Designing a minibinder against bacterial methylglyoxal synthase

Target sequence: MKILIVTHDEVKPWQVKKLRRLFEPEEIKAVFSSSSSGVSTDIIEDQILQGGAVAFTHPDKDWLGVAVAVLNTAMSGKGMVLAFSGKKIIKITNGVISKH

Starting binder, 85 residues: MRRRRFNSEAFRRSRERIRDFFLDWFKERPKRGRGGPVDPEMRDELYEFLSEFRREFNLSFEEFLEELIELVEEALRIFEELRRQ

A model of the two together, with the target as the first chain:
């Protein structure tokens, strides 16, 4: 599984370490989301539809992206949405929420 | 109290509007394939509906996420039922 991190800052080393421990991904990449332009919802959708995960470091700031990701994972049955909540990760797959 | 807002008639009506929008979202999937990029106008409407919902009811991100998932699942159930008819 490939993970795309949507971040506003440098991705923290502990965030990468936690993602590797929990999901053992094939690849981790990051894209920058700015408060002025955000991140393209097309990038988020493409990642989900390919069966990858999208991880939001600031999910409250990127809540539209989170919503788009949830809609696409629910419709397609593919992919995974990950939202950092403090030191925990909220995982969403096919309408199922869990905390790690 | 925040829980009272979640049970109010206004809250139920807002949830229904969003659910119906998600149903329209599923019906408007790209005709050429699976769930490709969403129409930009629908993305703007999604933003307006969800921002009003969060703001009107002062939802935390976790509360918003719980409602979002419930409404998406409700809309999918309706969509799948319509396809069988």
């Amino acid at each position: 599984m490939k993970i795309l991190i949507v971040t506003h800052d440098e991705v923290k080393p502990w965030q990468v370490k936690k993602l590797r421990r929990l999901f053992e991904p094939e690849e981790i990449k990051a894209v920058f989301s700015s408060s002025s332009s955000g991140v393209s919802t097309d990038i988020i959708e493409d990642q989900i539809l390919q069966g990858g995960a999208v991880a939001f470091t600031h999910p409250d700031k990127d809540w539209l992206g989170v919503a788009v990701a949830v809609l696409n994972t629910a419709m397609s049955g593919k992919g995974m949405v990950l939202a950092f909540s403090g030191k925990k990760i909220i995982k969403i797959t096919n309408g199922v929420i869990s905390k790690h | 109290m925040r829980r009272r807002r979640f049970n109010s008639e206004a809250f139920r009506r807002s949830r229904e509007r969003i659910r119906d929008f998600f149903l329209d979202w599923f019906k408007e999937r790209p005709k050429r394939g699976r769930g490709g990029p969403v129409d930009p106008e629908m993305r703007d409407e999604l933003y307006e509906f969800l921002s009003e919902f969060r703001r009107e009811f002062n939802l935390s991100f976790e509360e918003f996420l719980e409602e979002l998932i419930e409404l998406v699942e409700e809309a999918l159930r309706i969509f799948e039922e319509l396809r069988r008819q």

The site centers on a target helix bearing Trp63, Leu64, Val66, Ala67, Val70, Leu71, Ala74 and Met75. Beside it lie the target's strand residues Ser85, Ile90, Ile92, Ile97 and Lys99, while its Asp42, Glu45, Asp46 and Asp60 supply negative charge. The binder covers this surface with three helices and a loop. Substitutions always refer to the binder, and the starting design is the first lead. All structures and outcomes here are computed predictions, with no experiment behind them.

1. Leu46Val with Ile69Leu is computed to be strongly unfavorable. Binder Leu46 rests against the target's Leu64 and Leu71, which the shorter valine fails to reach. At position 69, leucine trades target Ile92 for Val70. The binder also shifts, losing contacts with the target's Thr41, Glu45 and Trp63. Lost hydrophobic packing is a plausible cause, though the substitutions cannot be separated here.

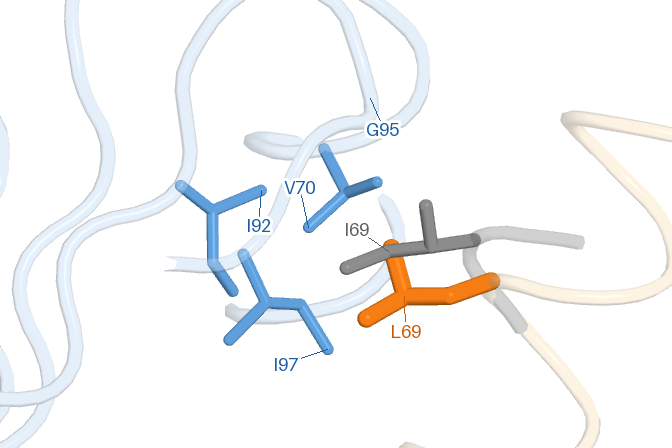
Ile69Leu beside target Val70, Ile92, Gly95 and Ile97, with the old side chain gray, the new one orange and target residues blue. Each close-up shows one of several predicted models, with close polar atoms joined by dashes; the text goes by what most predictions agree on, which may be fewer bonds.

2. Pro30Asp with Arg34Met outperforms the starting design in silico and becomes the current lead. Neither original residue holds a steady contact. Now the loop's Met34 lies against target Met75, Asp30 grazes it, and binder Phe79 joins them, although the backbone hydrogen bond from binder Val38 to target Glu45 disappears. A nonpolar cluster around the target's methionine may explain the pair's gain.

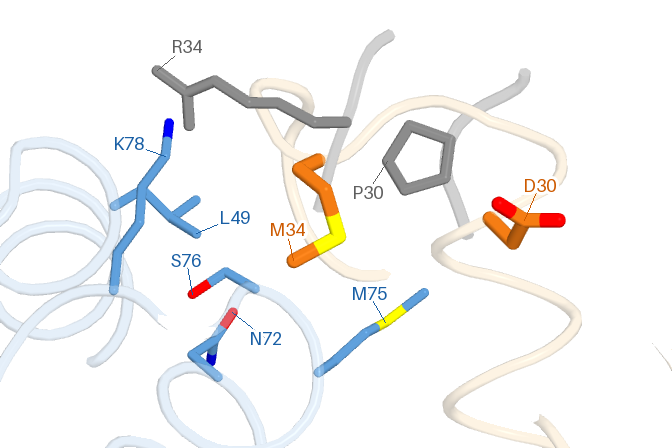
Arg34Met and Pro30Asp near target Leu49, Asn72, Met75, Ser76 and Lys78.

3. Ile69Val with Val72Ser is computed to be favorable, and both carry forward into the current lead. On the binder's third helix, Val69 keeps the target's Ile92 and Gly95 and exchanges Val70 for Ile97. Ser72 only skims target Val70 and Leu71, where valine made firmer contact, and binder Glu62 gains target Ile90. Smaller side chains may let this helix settle against the strands, but the contacts offer no clear explanation.

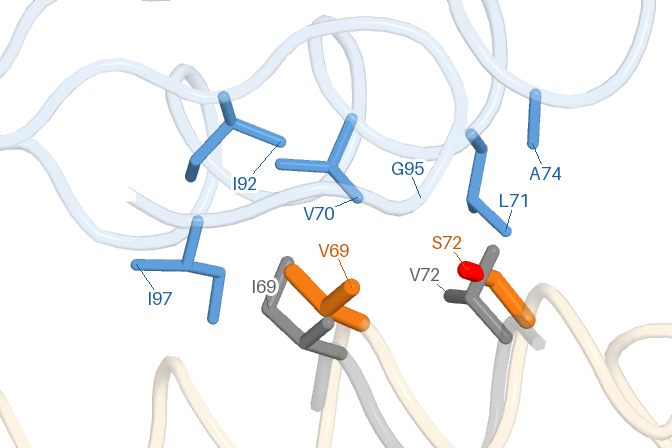
Ile69Val and Val72Ser with target Val70, Leu71, Ala74, Ile92, Gly95 and Ile97.

4. Met42Leu with Leu68Val is computed to be neutral, so the current lead stays. Binder position 42 has no lasting target contact in either form. Val68 meets the target's Ala67 and Val70 just as leucine does, suggesting that a somewhat smaller aliphatic side chain can serve here.

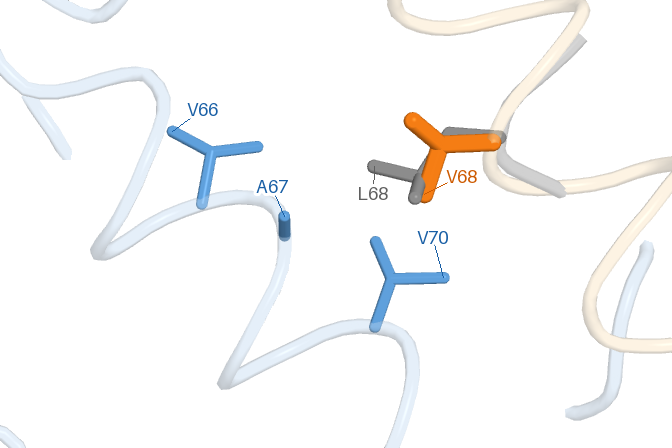
Leu68Val beside target Val66, Ala67 and Val70.

5. Phe22Tyr with Gly36Lys underperforms the current lead in silico. Tyrosine preserves the first helix's contact with target Leu71, while Lys36 loses glycine's light touch on target Glu45. Farther away, the binder gives up contacts with the target's Val70, Ala74 and Ser85. Either a hydroxyl near a nonpolar surface or the loss of a flexible loop glycine could be responsible.

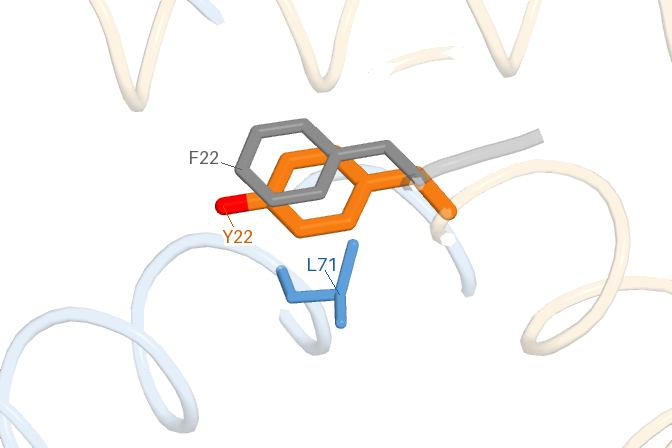
Phe22Tyr beside target Leu71.

6. Leu65Phe with Glu66Gln is computed to be unfavorable. Binder Leu65 sits against the target's Ile90 and Ile92, whereas the phenyl ring leaves Ile90 for Pro59 and Val66. Gln66 leans more firmly on target Ile97, but binder Phe61 and Leu68 lose their respective contacts with target Val66 and Val70. The ring may be crowding its neighbors out of place.

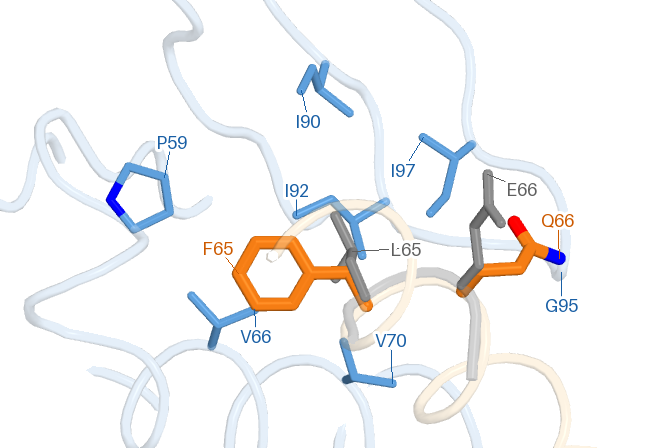
Leu65Phe and Glu66Gln with target Pro59, Val66, Val70, Ile90, Ile92, Gly95 and Ile97.

7. Phe26Trp with Gly36Tyr underperforms by a wide margin in silico. Tryptophan keeps the target's Leu71 and Met75 and adds Ala74, while Tyr36 finds no stable partner. Binder Leu76 and Phe79 lose target Ala74 and Met75 respectively, so the larger ring may simply displace existing packing. Replacing the loop glycine could also contribute, as in step 5.

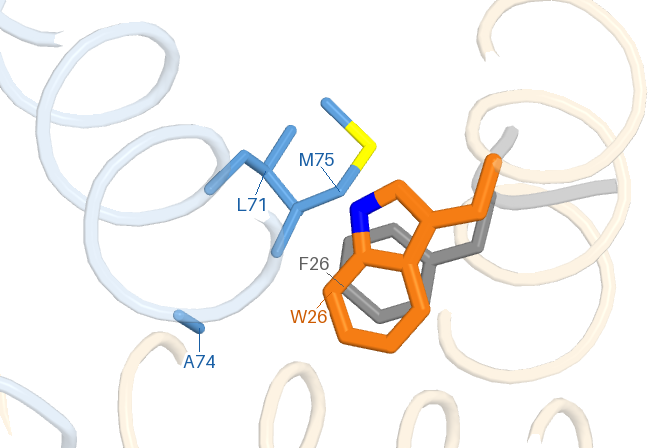
Phe26Trp with target Leu71, Ala74 and Met75.

8. Leu65Trp with Leu76Tyr is computed to be highly unfavorable. Like phenylalanine, Trp65 abandons target Ile90 for Pro59 and Val66, and binder Phe61 again loses target Val66. Tyr76 keeps target Ala74 and adds packing and a hydrogen bond to the backbone of target Met75. These additions evidently fail to offset the pair's cost, which may come from excess bulk.

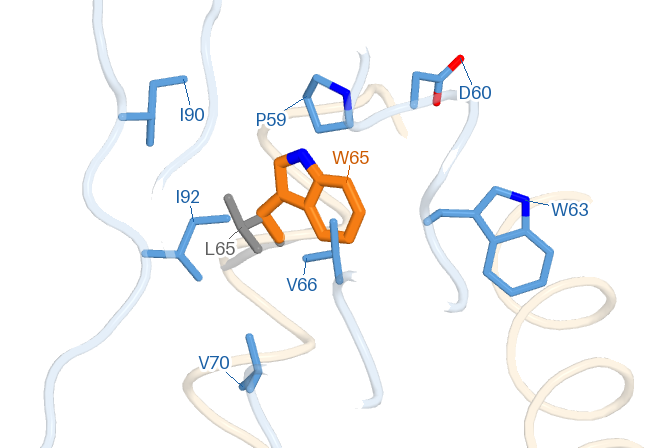
Leu65Trp with target Pro59, Asp60, Trp63, Val66, Val70, Ile90 and Ile92.

9. With Phe64Tyr and Leu68Lys, the design falls far short of the current lead in silico. In the lead, binder Phe64 touches target Trp63, and Leu68 covers target Ala67 and Val70. The variant cannot be placed reliably, so its contacts are unknown. Burying a charge against that nonpolar patch is the likelier problem, though the added hydroxyl may matter too.

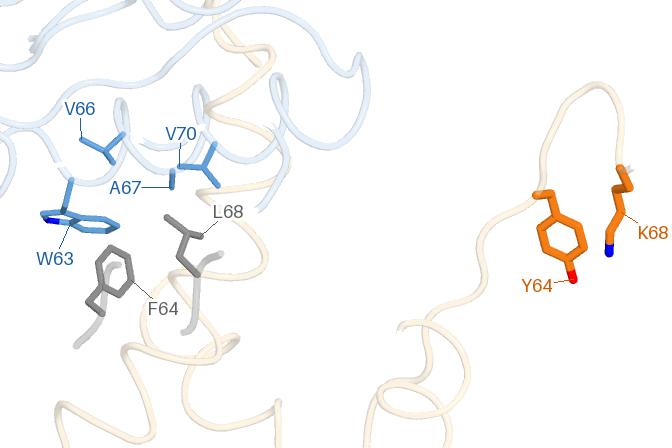
Phe64Tyr and Leu68Lys, laid onto the earlier design's pose, with target Trp63, Val66, Ala67 and Val70.

10. Arg29Asp with Leu46Phe is computed to be very unfavorable. Binder Arg29 forms a salt bridge with target Glu45 in the current lead, and aspartate replaces that attraction with a like charge. Phe46 keeps target Leu71 but loses Leu64, and binder Met34 and Phe79 both leave target Met75. Mismatched charge and mismatched shape are both plausible causes.

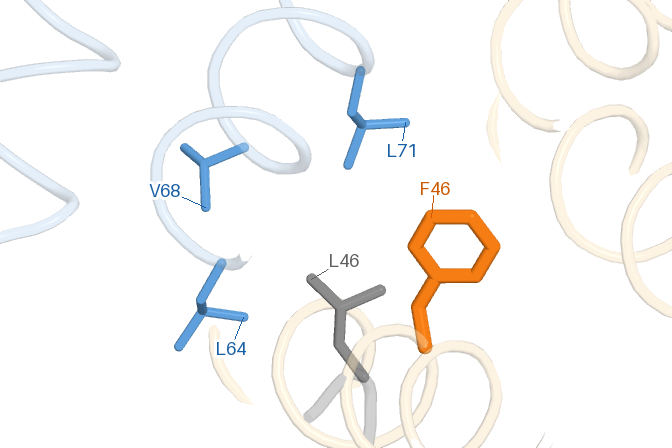
Leu46Phe with target Leu64, Val68 and Leu71.

11. Leu65Trp, this time with Glu73His, underperforms in silico. Trp65 again moves from target Ile90 toward Pro59 and Val66, and His73 exchanges contact with target Gly95 for glancing ones with Ala74 and Thr93. The salt bridge to target Asp60 and the hydrogen bond to Ser85 also vanish. The recurring pattern suggests that binder position 65 accommodates aromatic rings poorly.

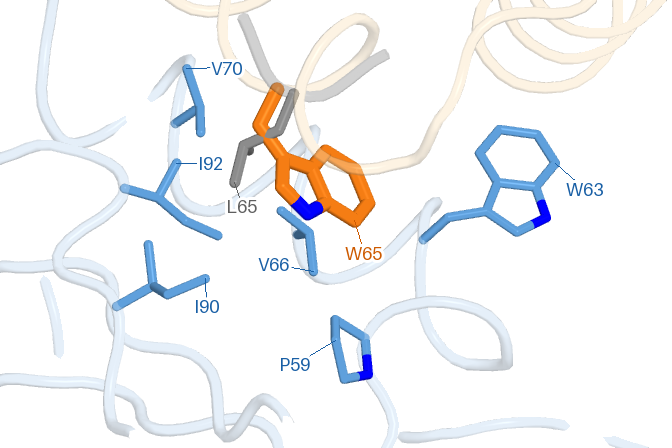
Leu65Trp with target Pro59, Trp63, Val66, Val70, Ile90 and Ile92.

12. Arg29Tyr with Leu68Arg is computed to be severely unfavorable. No dependable arrangement of the complex emerges. Tyrosine cannot reproduce arginine's salt bridge to target Glu45, and Arg68 brings a charge to the position facing target Ala67 and Val70. The parallel with step 9 points toward position 68, without clearing Tyr29.

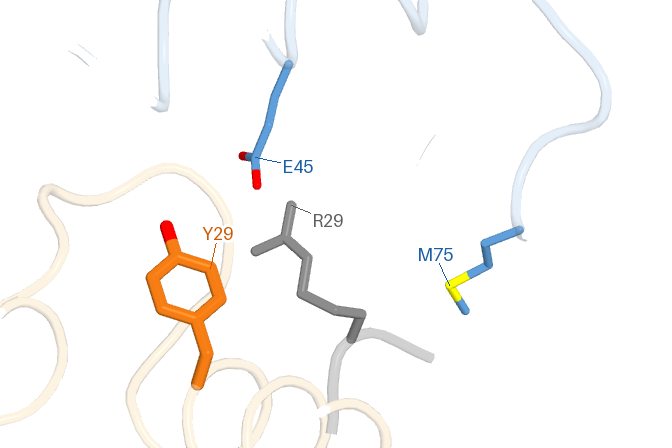
Arg29Tyr, laid onto the earlier design's pose, with target Glu45 and Met75.

13. Arg54Glu with Ser72Ala greatly underperforms the current lead in silico. Glu54 loses the salt bridge to target Asp60 and touches Trp63 instead, while binder Tyr47, Leu50 and Ser51 all leave that tryptophan. Ala72 only brushes target Leu71. Repulsion from the target's Asp60 may dislodge the second helix, although the alanine's share is unknown.

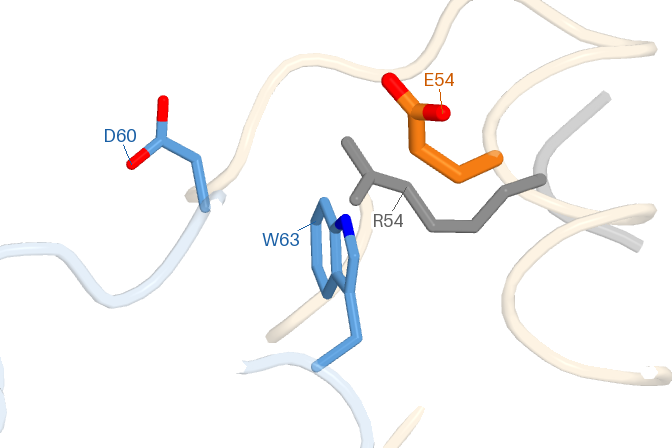
Arg54Glu with target Asp60 and Trp63.

14. Glu62Val with Glu66Ile performs on a par with the current lead in silico and is not kept. Valine gives up binder Glu62's hydrogen bond to target Ser85, salt bridge to Lys99 and packing against Ile90. Ile66, like glutamate, just grazes target Ile97. The polar bonds may add little overall, perhaps because water competes for the same groups.

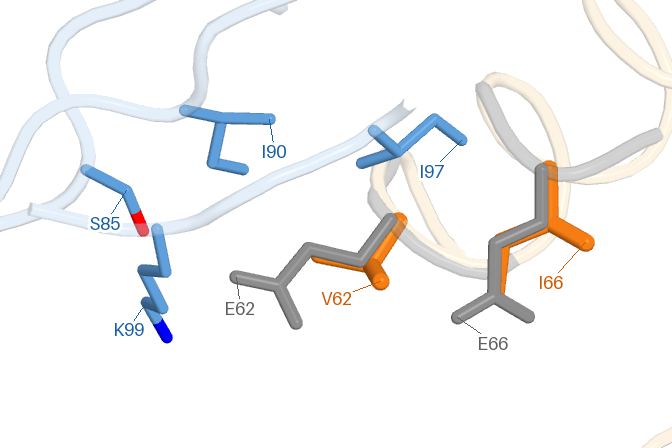
Glu62Val and Glu66Ile with target Ser85, Ile90, Ile97 and Lys99.

15. Leu50Phe with Phe79Val is computed to be markedly unfavorable. Phe50 still meets target Trp63, but the small Val79 no longer reaches target Met75. Binder Met34 also loses target Leu49, and Val69 loses target Ile92. Thinner cover around the target's methionine could explain the result, as could extra bulk beside its tryptophan.

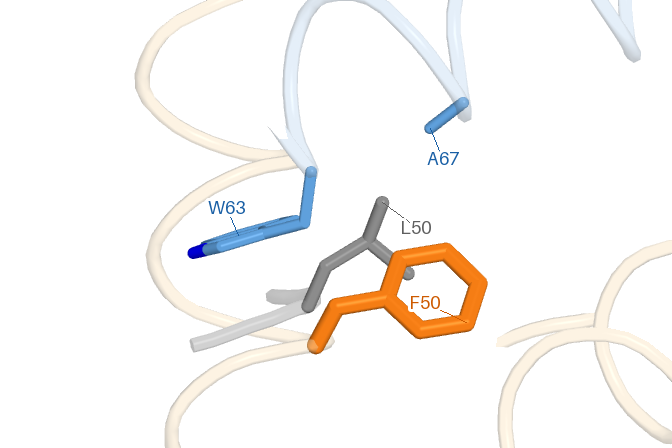
Leu50Phe with target Trp63 and Ala67.

16. Val38Arg with Glu62Thr makes essentially no difference in silico, and the current lead stands. Where the loop's valine only skims the target's acidic patch, arginine lies against Asp42 and forms salt bridges with Glu45 and Asp46. Thr62 loses all of glutamate's contacts. Gain and loss could cancel, but step 14 suggests that both are small.

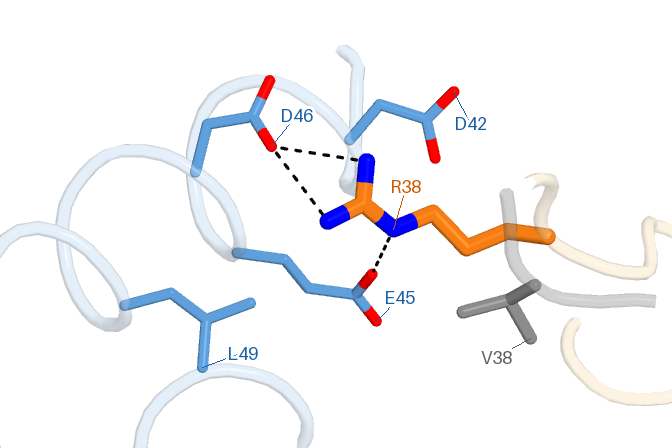
Val38Arg with target Asp42, Glu45, Asp46 and Leu49.

17. Phe26Val with Phe61His is computed to be strongly unfavorable. Val26 still touches the target's Leu71 and Met75, but His61 leaves target Pro59, Asp60 and Val66 for Trp63. Contacts along the binder's first two helices rearrange, with Leu46 losing target Leu71 and Tyr47 losing target Trp63. One or both phenyl rings probably help hold the binder in register.

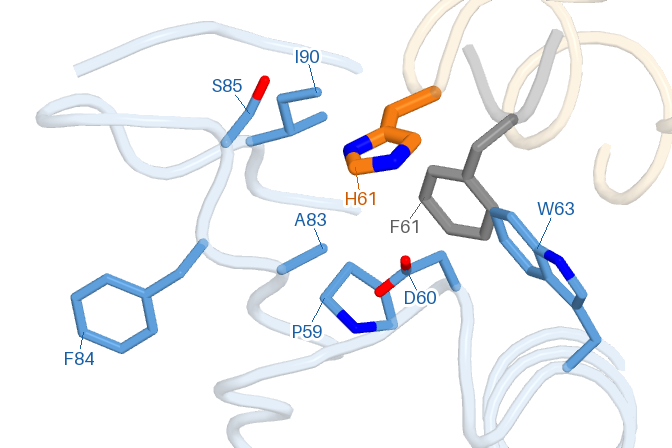
Phe61His with target Pro59, Asp60, Trp63, Ala83, Phe84, Ser85 and Ile90.

18. Leu46Val with Glu62Ala underperforms heavily in silico. Valine again misses the target's Leu64 and Leu71, and alanine loses target Ser85, Ile90 and Lys99. Because Glu62 is replaced without net cost in steps 14 and 16, the shortened side chain at binder position 46 is the likelier cause, consistent with step 1.

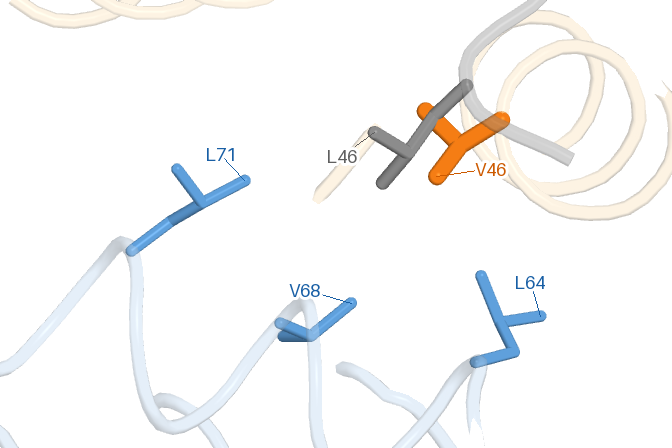
Leu46Val with target Leu64, Val68 and Leu71.

19. Arg54Tyr with Glu66Gln is computed to be about neutral and is not adopted. Tyrosine exchanges the salt bridge to target Asp60 for contact with Trp63, while Gln66 remains at the fringe of target Ile97. The bridge therefore seems replaceable, which suggests that step 13 suffers from the introduced negative charge, its accompanying alanine, or both.

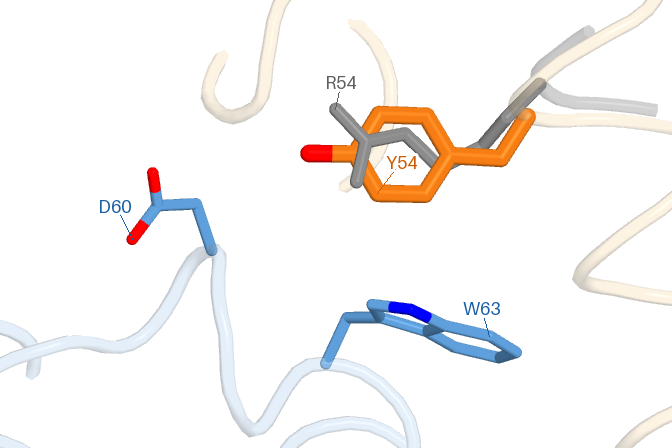
Arg54Tyr with target Asp60 and Trp63.

The best design overall is the lead from step 3, carrying Pro30Asp, Arg34Met, Ile69Val and Val72Ser. It outperforms the starting design in silico, and its interface is predicted with confidence.

Final binder: MRRRRFNSEAFRRSRERIRDFFLDWFKERDKRGMGGPVDPEMRDELYEFLSEFRREFNLSFEEFLEELVELSEEALRIFEELRRQ

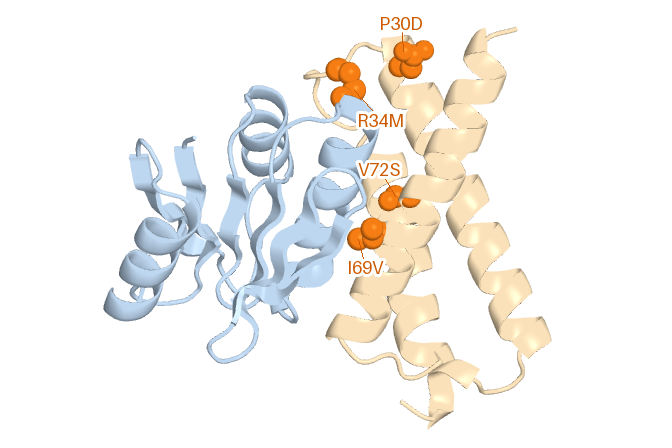
The whole final complex, with the target pale blue, the binder pale orange and the side chains that differ from the start as orange spheres.

The predictions favor a closely fitted nonpolar surface over the target's central helix, though paired substitutions make each position's role an inference. The best-supported preferences are leucine at binder position 46, spanning target Leu64 and Leu71; leucine at 65, against target Ile90 and Ile92; and leucine or valine at 68, over target Ala67 and Val70.

Around that core, the modelled interface favors binder Phe26, Met34 and Phe79 enclosing target Met75, and Phe22 and Trp25 against target Leu71. Binder Tyr47, Leu50 and Phe64 cover target Trp63, while Phe61 meets target Pro59 and Val66. The smaller Val69 and Ser72 are favored as a pair. At the edges, arginine at binder position 29 suits target Glu45, arginine or tyrosine serves at 54, and positions 62 and 66 appear permissive.

The predictions argue against positive charge at binder position 68, acidic residues at 29 or 54, aromatic rings at 65, and either shrinking or enlarging Leu46. More tentatively, they favor keeping the loop's Gly36. A new hydrogen bond or salt bridge is no guarantee of stronger predicted binding, especially when the surrounding nonpolar packing is disturbed.